The target is the tRNA-binding domain of the phenylalanine--tRNA ligase beta subunit from Corynebacterium glutamicum.

Target sequence: PETTGPLVFGRVETIEELTEFKKPIRHCHVNVGDANGTGELQSIVCGARNFKEGDTVVVSLPGAVLPGDFAISARETYGRMSAGMICSASELGLADKQNSGIITLDPSYGEPGEDAR

Starting minibinder, the first baseline: SQEERDRKETLKHLRELLKLVKQFEKVDEKAEDNGELTEEDKKEADRLDARIKKYIRKIAKINPRMGIYLASFLDNNFNLLVPFVETLIKKLE

Predicted complex (target, then binder):
Amino acid sequence: PETTGPLVFGRVETIEELTEFKKPIRHCHVNVGDANGTGELQSIVCGARNFKEGDTVVVSLPGAVLPGDFAISARETYGRMSAGMICSASELGLADKQNSGIITLDPSYGEPGEDAR
Amino acid sequence: SQEERDRKETLKHLRELLKLVKQFEKVDEKAEDNGELTEEDKKEADRLDARIKKYIRKIAKINPRMGIYLASFLDNNFNLLVPFVETLIKKLE
């Protein structure tokens, strides 16, 4: 099964650590170019810890359907808007074994908003 | 059939997993309301986390691919684990 809908490269602009929670929770603003229809930074909540501001990541935007028929939508979570998902290889069905962390890439792999499929 | 027994067993584990993840989120919601968790709340969260991992392992023994997805959500996108588990339950019912 493949991911359908908007799956794009993003550039992590800001990360806010929400330290009051037991789970690692980070509120991120991610540059996805114009893929979101507005050109504004995308607000996304993510629990991974293996990325930093400036990294290129893979973002599924509302309307995407990930393996397992999991539809991505905008939702409030942990007191923040999360309008998408920053993806690991496992969540995209690209890994045959457990790996930690979300996908991080050198900025040369793609520009914010480019199709990452 | 073995496939039917596996489906039923997986569904049973997913339902327990869902309860545990929701309970964990309720514990974390206290921090949202109060600005912090008590030591008792932190211990309860640890107990729930261990049980969550146990059920993911039970599922992985039956369906290794599903186990990989669940583990990834747990580690990287915990805020999406409830809706993901709900999606899986709907598929297997």

All structures and binding effects described here are computed predictions rather than laboratory measurements.

D49Q appears to have no effect on predicted binding. On binder helix 2, D49 forms a salt bridge with target K23, whereas Q49 only grazes that lysine. The backbone of binder L74 picks up a hydrogen bond to target K23, which may offset the lost charge pair. The baseline keeps D49.

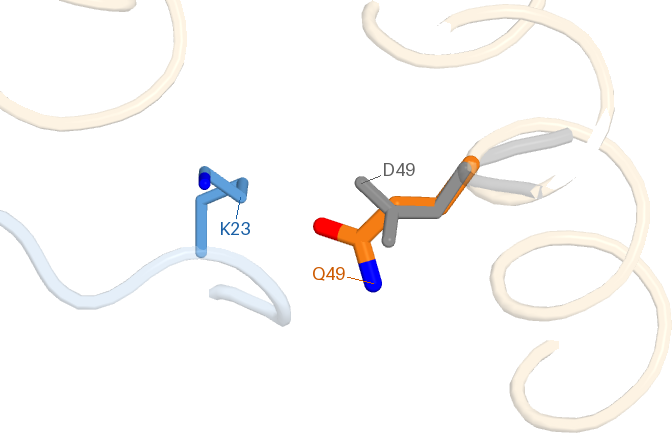
D49Q beside target K23, with the old side chain in gray, the new one in orange and the target in blue. Dashes in these pictures mark polar contacts in a single prediction; a bond that most other predictions lack is treated as absent in the text.

E36K, applied to this binder, yields a tighter predicted binder. E36 sits in a binder loop with no lasting target contact, and K36 just brushes target E20. So light a touch explains little, though replacing a negative charge with a positive one near a glutamate plausibly helps. This mutant becomes the baseline.

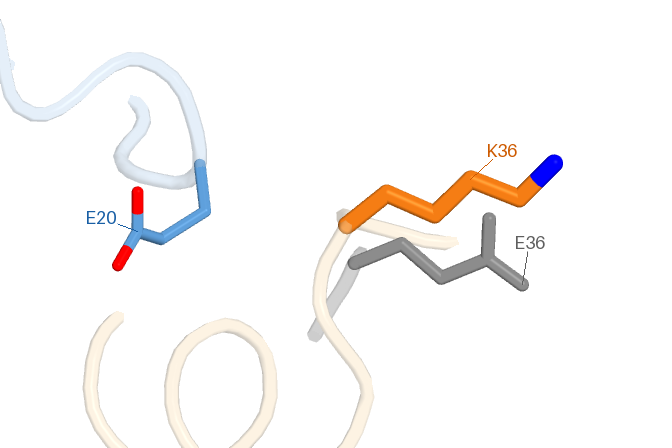
E36K, shown with target E20.

Versus the baseline, N79I is predicted to bind about equally well. On binder helix 4, both residues rest against target V45, T77 and Y78 and make a backbone hydrogen bond to target R75. Isoleucine is similar to asparagine in bulk, so fit may matter more than polarity here. N79 stays.

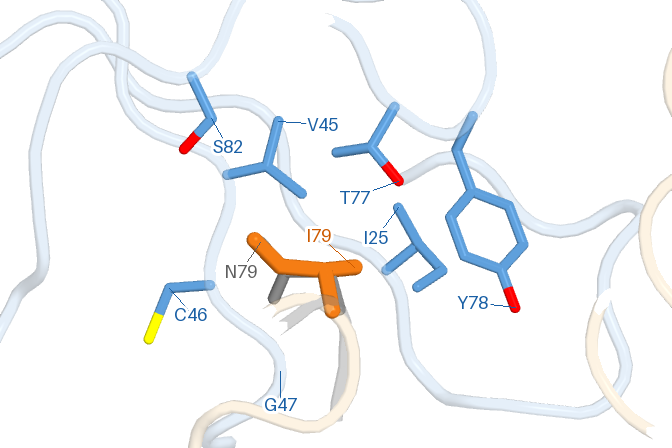
N79I among target residues including V45, T77 and Y78.

L74D appears to impair predicted binding severely. L74, on binder helix 3, only skims target K23, and the mutant cannot be placed reliably on the target. That marginal contact does not explain so large a drop. Leucine may instead support the binder's own fold, a role poorly suited to a charged residue with low helix propensity. The swap is dropped.

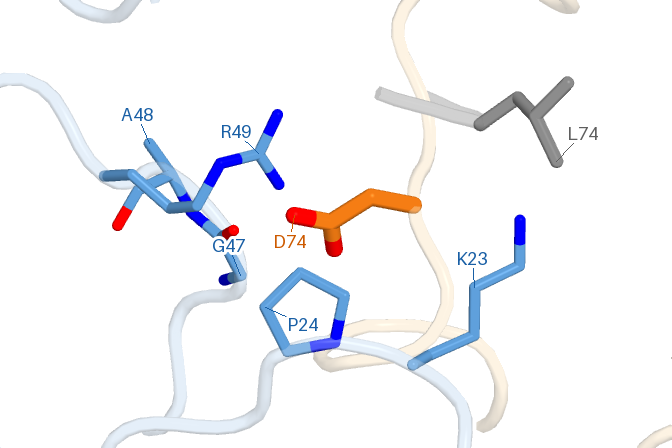
L74D overlaid on the baseline's pose, near target K23, P24, G47, A48 and R49.

L37E yields a binder predicted to be looser. L37, in a binder loop, lies against target K22, while E37 hardly reaches it, and binder D28 loses its contacts with target Y78. Although glutamate could pair with lysine, this position seems better used to cover the lysine's hydrocarbon stem. The baseline retains L37.

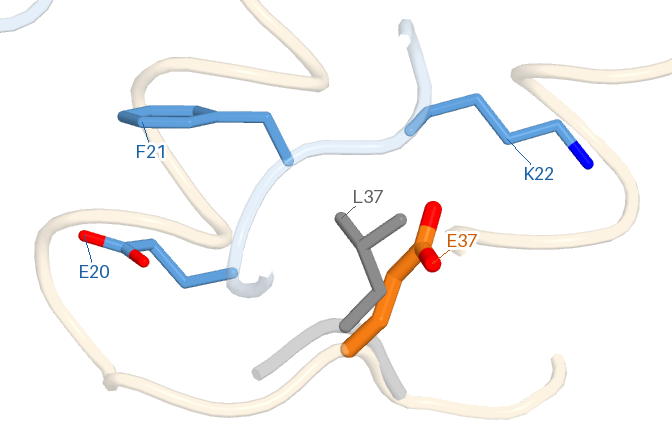
L37E next to target E20, F21 and K22.

Versus the baseline, E29F is predicted to bind better. E29, on binder helix 1, makes no consistent contact, but F29 settles against target Y78. Binder F78 now meets that tyrosine too, and binder D28 gains a hydrogen bond to the backbone of target K23. Enclosing the tyrosine with aromatic rings probably accounts for the gain. F29 is carried forward alongside K36.

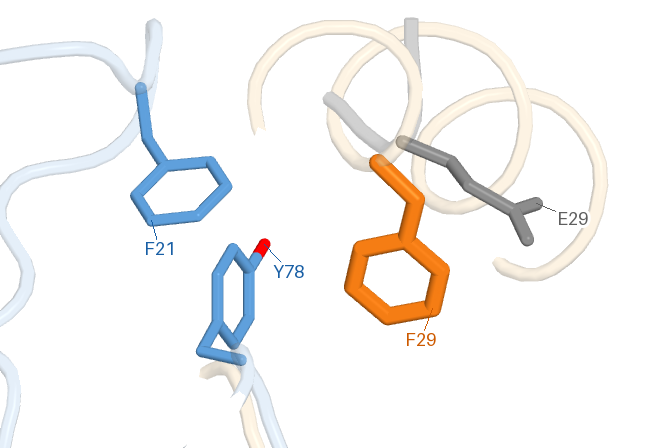
E29F with target F21 and Y78.

D49A appears to impair computed binding. The salt bridge from binder helix 2 to target K23 disappears, and A49 has no persistent contact in its place. Glutamine is tolerated here on the earlier baseline, so losing the charge is unlikely to be the whole cause. A polar side chain that reaches the lysine may be enough. D49 stays.

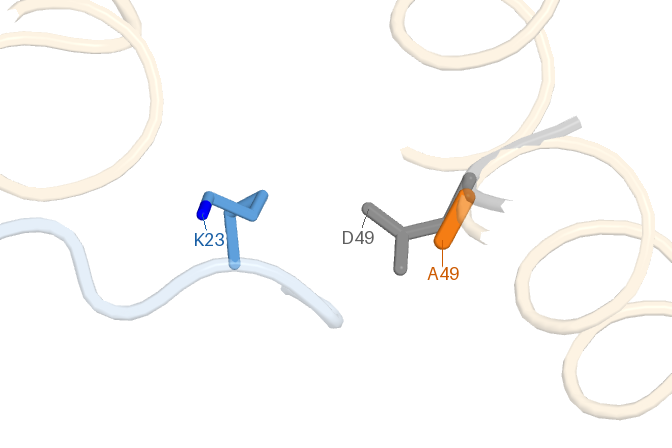
D49A beside target K23.

D75L, applied to the baseline, yields a looser predicted binder. On binder helix 3, D75 lightly touches target G47 and A48, whereas L75 leans on target S100. Farther away, binder E32 loses its hydrogen bond to the backbone of target G79. The local contacts give no clear cause, though this polar target loop may be a poor match for leucine. The swap is set aside.

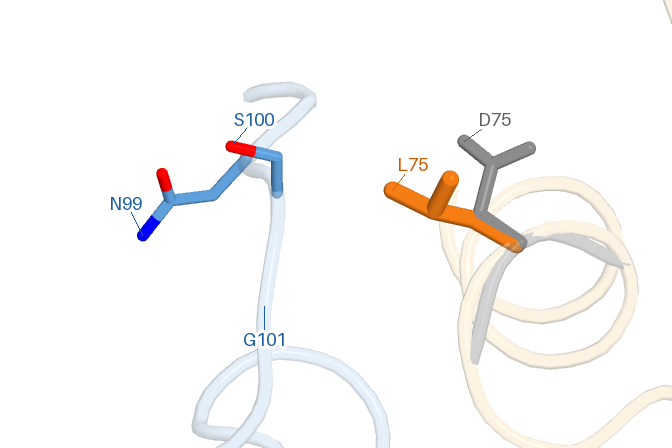
D75L alongside target N99, S100 and G101.

Versus the baseline, D28K is predicted to bind far worse. From binder helix 1, D28 nestles against target F21 and K22 and hydrogen-bonds to target Y78 and the backbone of target K22 and K23. With lysine, no dependable binding arrangement emerges. A short carboxylate can accept these hydrogen bonds, while a long, positive donor cannot and is probably repelled by the target lysines. D28 is kept.

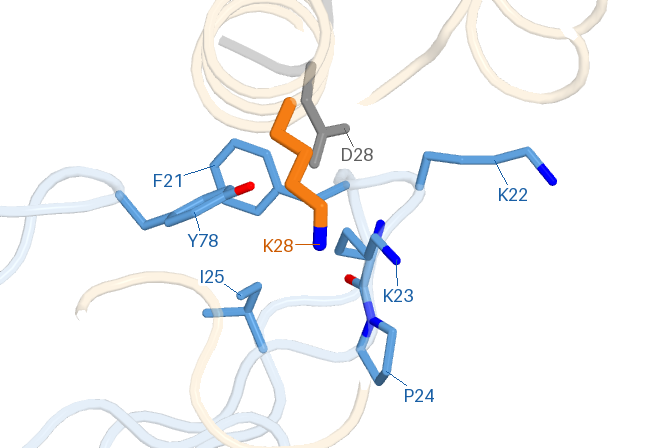
D28K overlaid on the baseline's pose, with target residues including F21, K22, K23 and Y78.

I68D appears to leave predicted binding about the same. I68, on binder helix 3, sits against target D96. D68 makes a backbone hydrogen bond to target S90 but brings its negative charge close to that of target D96. The gain and the repulsion may cancel, and the baseline keeps I68.

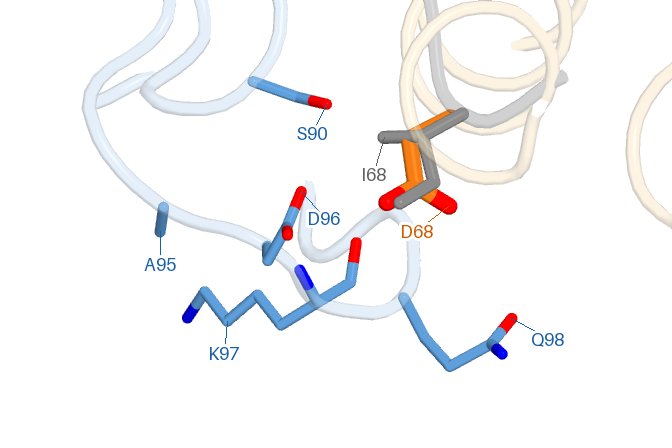
I68D near target S90, D96 and K97.

G35A yields a binder expected to be looser. In the binder loop, G35 has only a glancing contact with target E20, and A35 has no stable one. The contacts say little about why this matters. Glycine may allow a backbone turn that alanine strains. G35 remains.

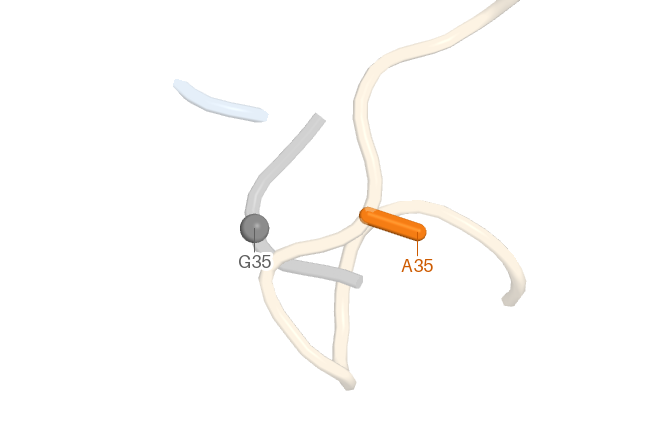
G35A, with no target residue near enough to be drawn.

Versus the baseline, A31K is predicted to bind worse. A31, on binder helix 1, fits against target E20 and F21, but K31 keeps only the E20 contact and forms no salt bridge. Binder D28 also loses its hydrogen bonds to target Y78 and the backbone of target K23. The longer side chain seems to crowd a snug site, and the swap is dropped.

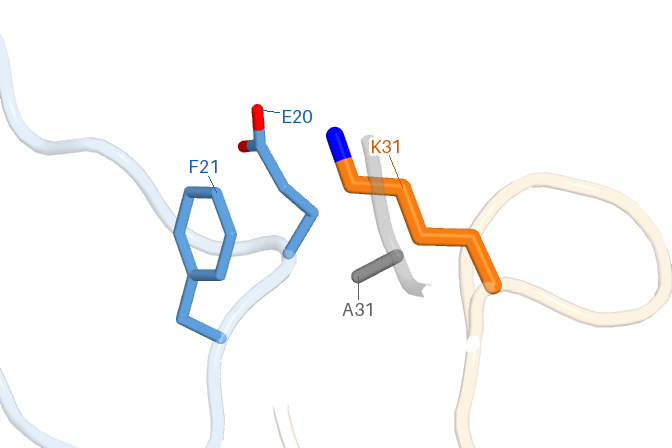
A31K beside target E20 and F21.

E32I appears to improve predicted binding. On binder helix 1, E32 touches target F21 and hydrogen-bonds to the backbone of target G79. I32 gives up that bond but lies across target F21, Y78 and G79, while binder D75 and N76 gain hydrogen bonds to target N99. Nonpolar coverage of this aromatic patch likely outweighs the lost bond. I32 joins K36 and F29 in the baseline.

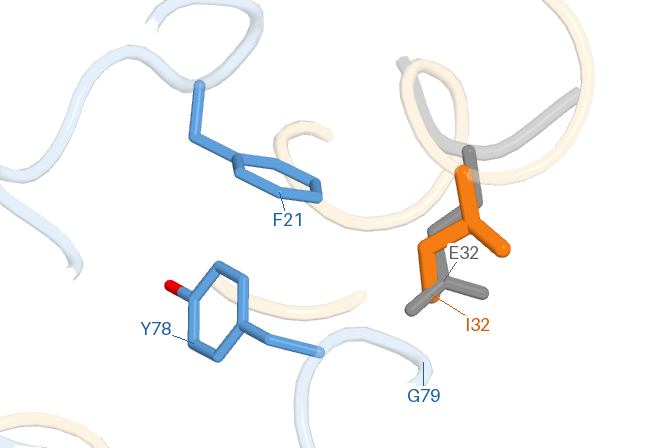
E32I with target F21, Y78 and G79.

A45D, applied to this baseline, yields a looser predicted binder. Both A45 and D45, on binder helix 2, rest against target K22, and the aspartate adds no salt bridge. Elsewhere, binder D75 and N76 lose their hydrogen bonds to target N99. A carboxylate in this close contact may shed water without gaining a partner. A45 stays.

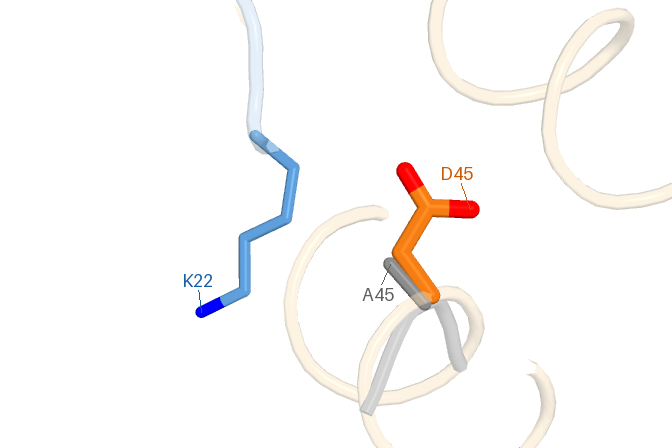
A45D next to target K22.

Versus the baseline, N77H is predicted to bind about as well. In the loop between binder helices 3 and 4, either residue contacts target M85 and hydrogen-bonds to target E91 and the backbone of target I86. Like asparagine, histidine can both donate and accept hydrogen bonds, which probably lets it stand in. The baseline keeps N77.

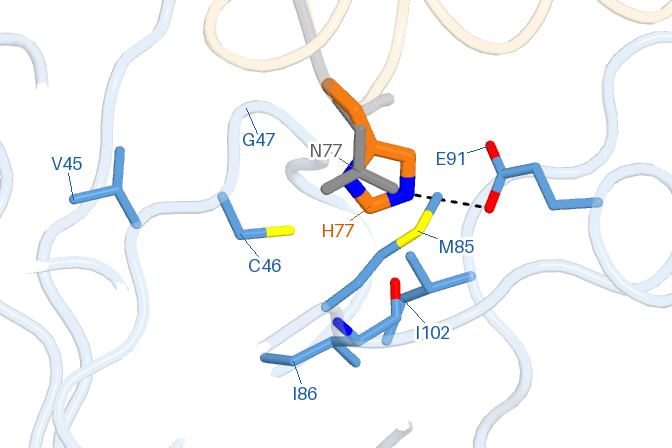
N77H among target residues including M85, I86 and E91.

F84L appears to make no real difference to predicted binding. On binder helix 4, both F84 and L84 lie against target F70, suggesting that this contact needs nonpolar surface more than an aromatic ring. F84 is retained.

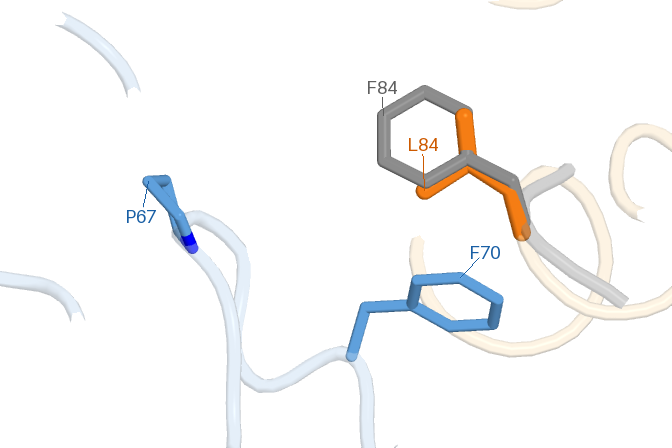
F84L near target P67 and F70.

The best design overall carries E29F, E32I and E36K. It is predicted to bind far better than the start, and its interface is modelled with confidence.

Its sequence: SQEERDRKETLKHLRELLKLVKQFEKVDFKAIDNGKLTEEDKKEADRLDARIKKYIRKIAKINPRMGIYLASFLDNNFNLLVPFVETLIKKLE

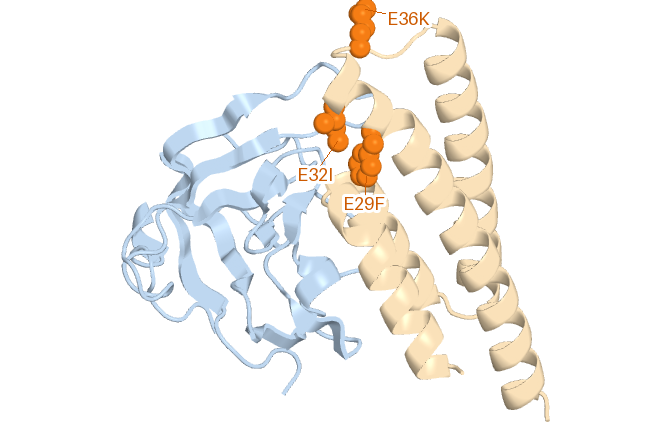
The whole final complex, with the target in pale blue, the binder in pale orange and the side chains from E29F, E32I and E36K as orange spheres.

The predictions favor a binder that closely fits the patch formed by target E20 to K23 and Y78. Binder position 28 wants a short hydrogen-bond acceptor such as aspartate, with an aromatic residue at 29 against target Y78 and a nonpolar one at 32 spanning target F21 and Y78. Around these, the favored binder residues are alanine at 31 and 45, glycine at 35, a positive charge at 36, leucine at 37 and a polar side chain at 49 that reaches target K23.

Along binder helices 3 and 4, the modelled interface combines hydrogen bonds from S72, N76 and N77 with a nonpolar face, including F73, L80, P83 and F84, over target F70 and M85. Of these, only binder positions 77 and 84 are varied, and both accept a substitute that preserves their contacts, as does 79. Leucine is preferred to aspartate at binder position 74, and the reverse holds at 75.

The predictions argue most strongly against lysine at binder position 28 and aspartate at 74. They also disfavor trading a close nonpolar contact at 31, 37 or 45 for a charge, even when the neighboring target residue carries the opposite one.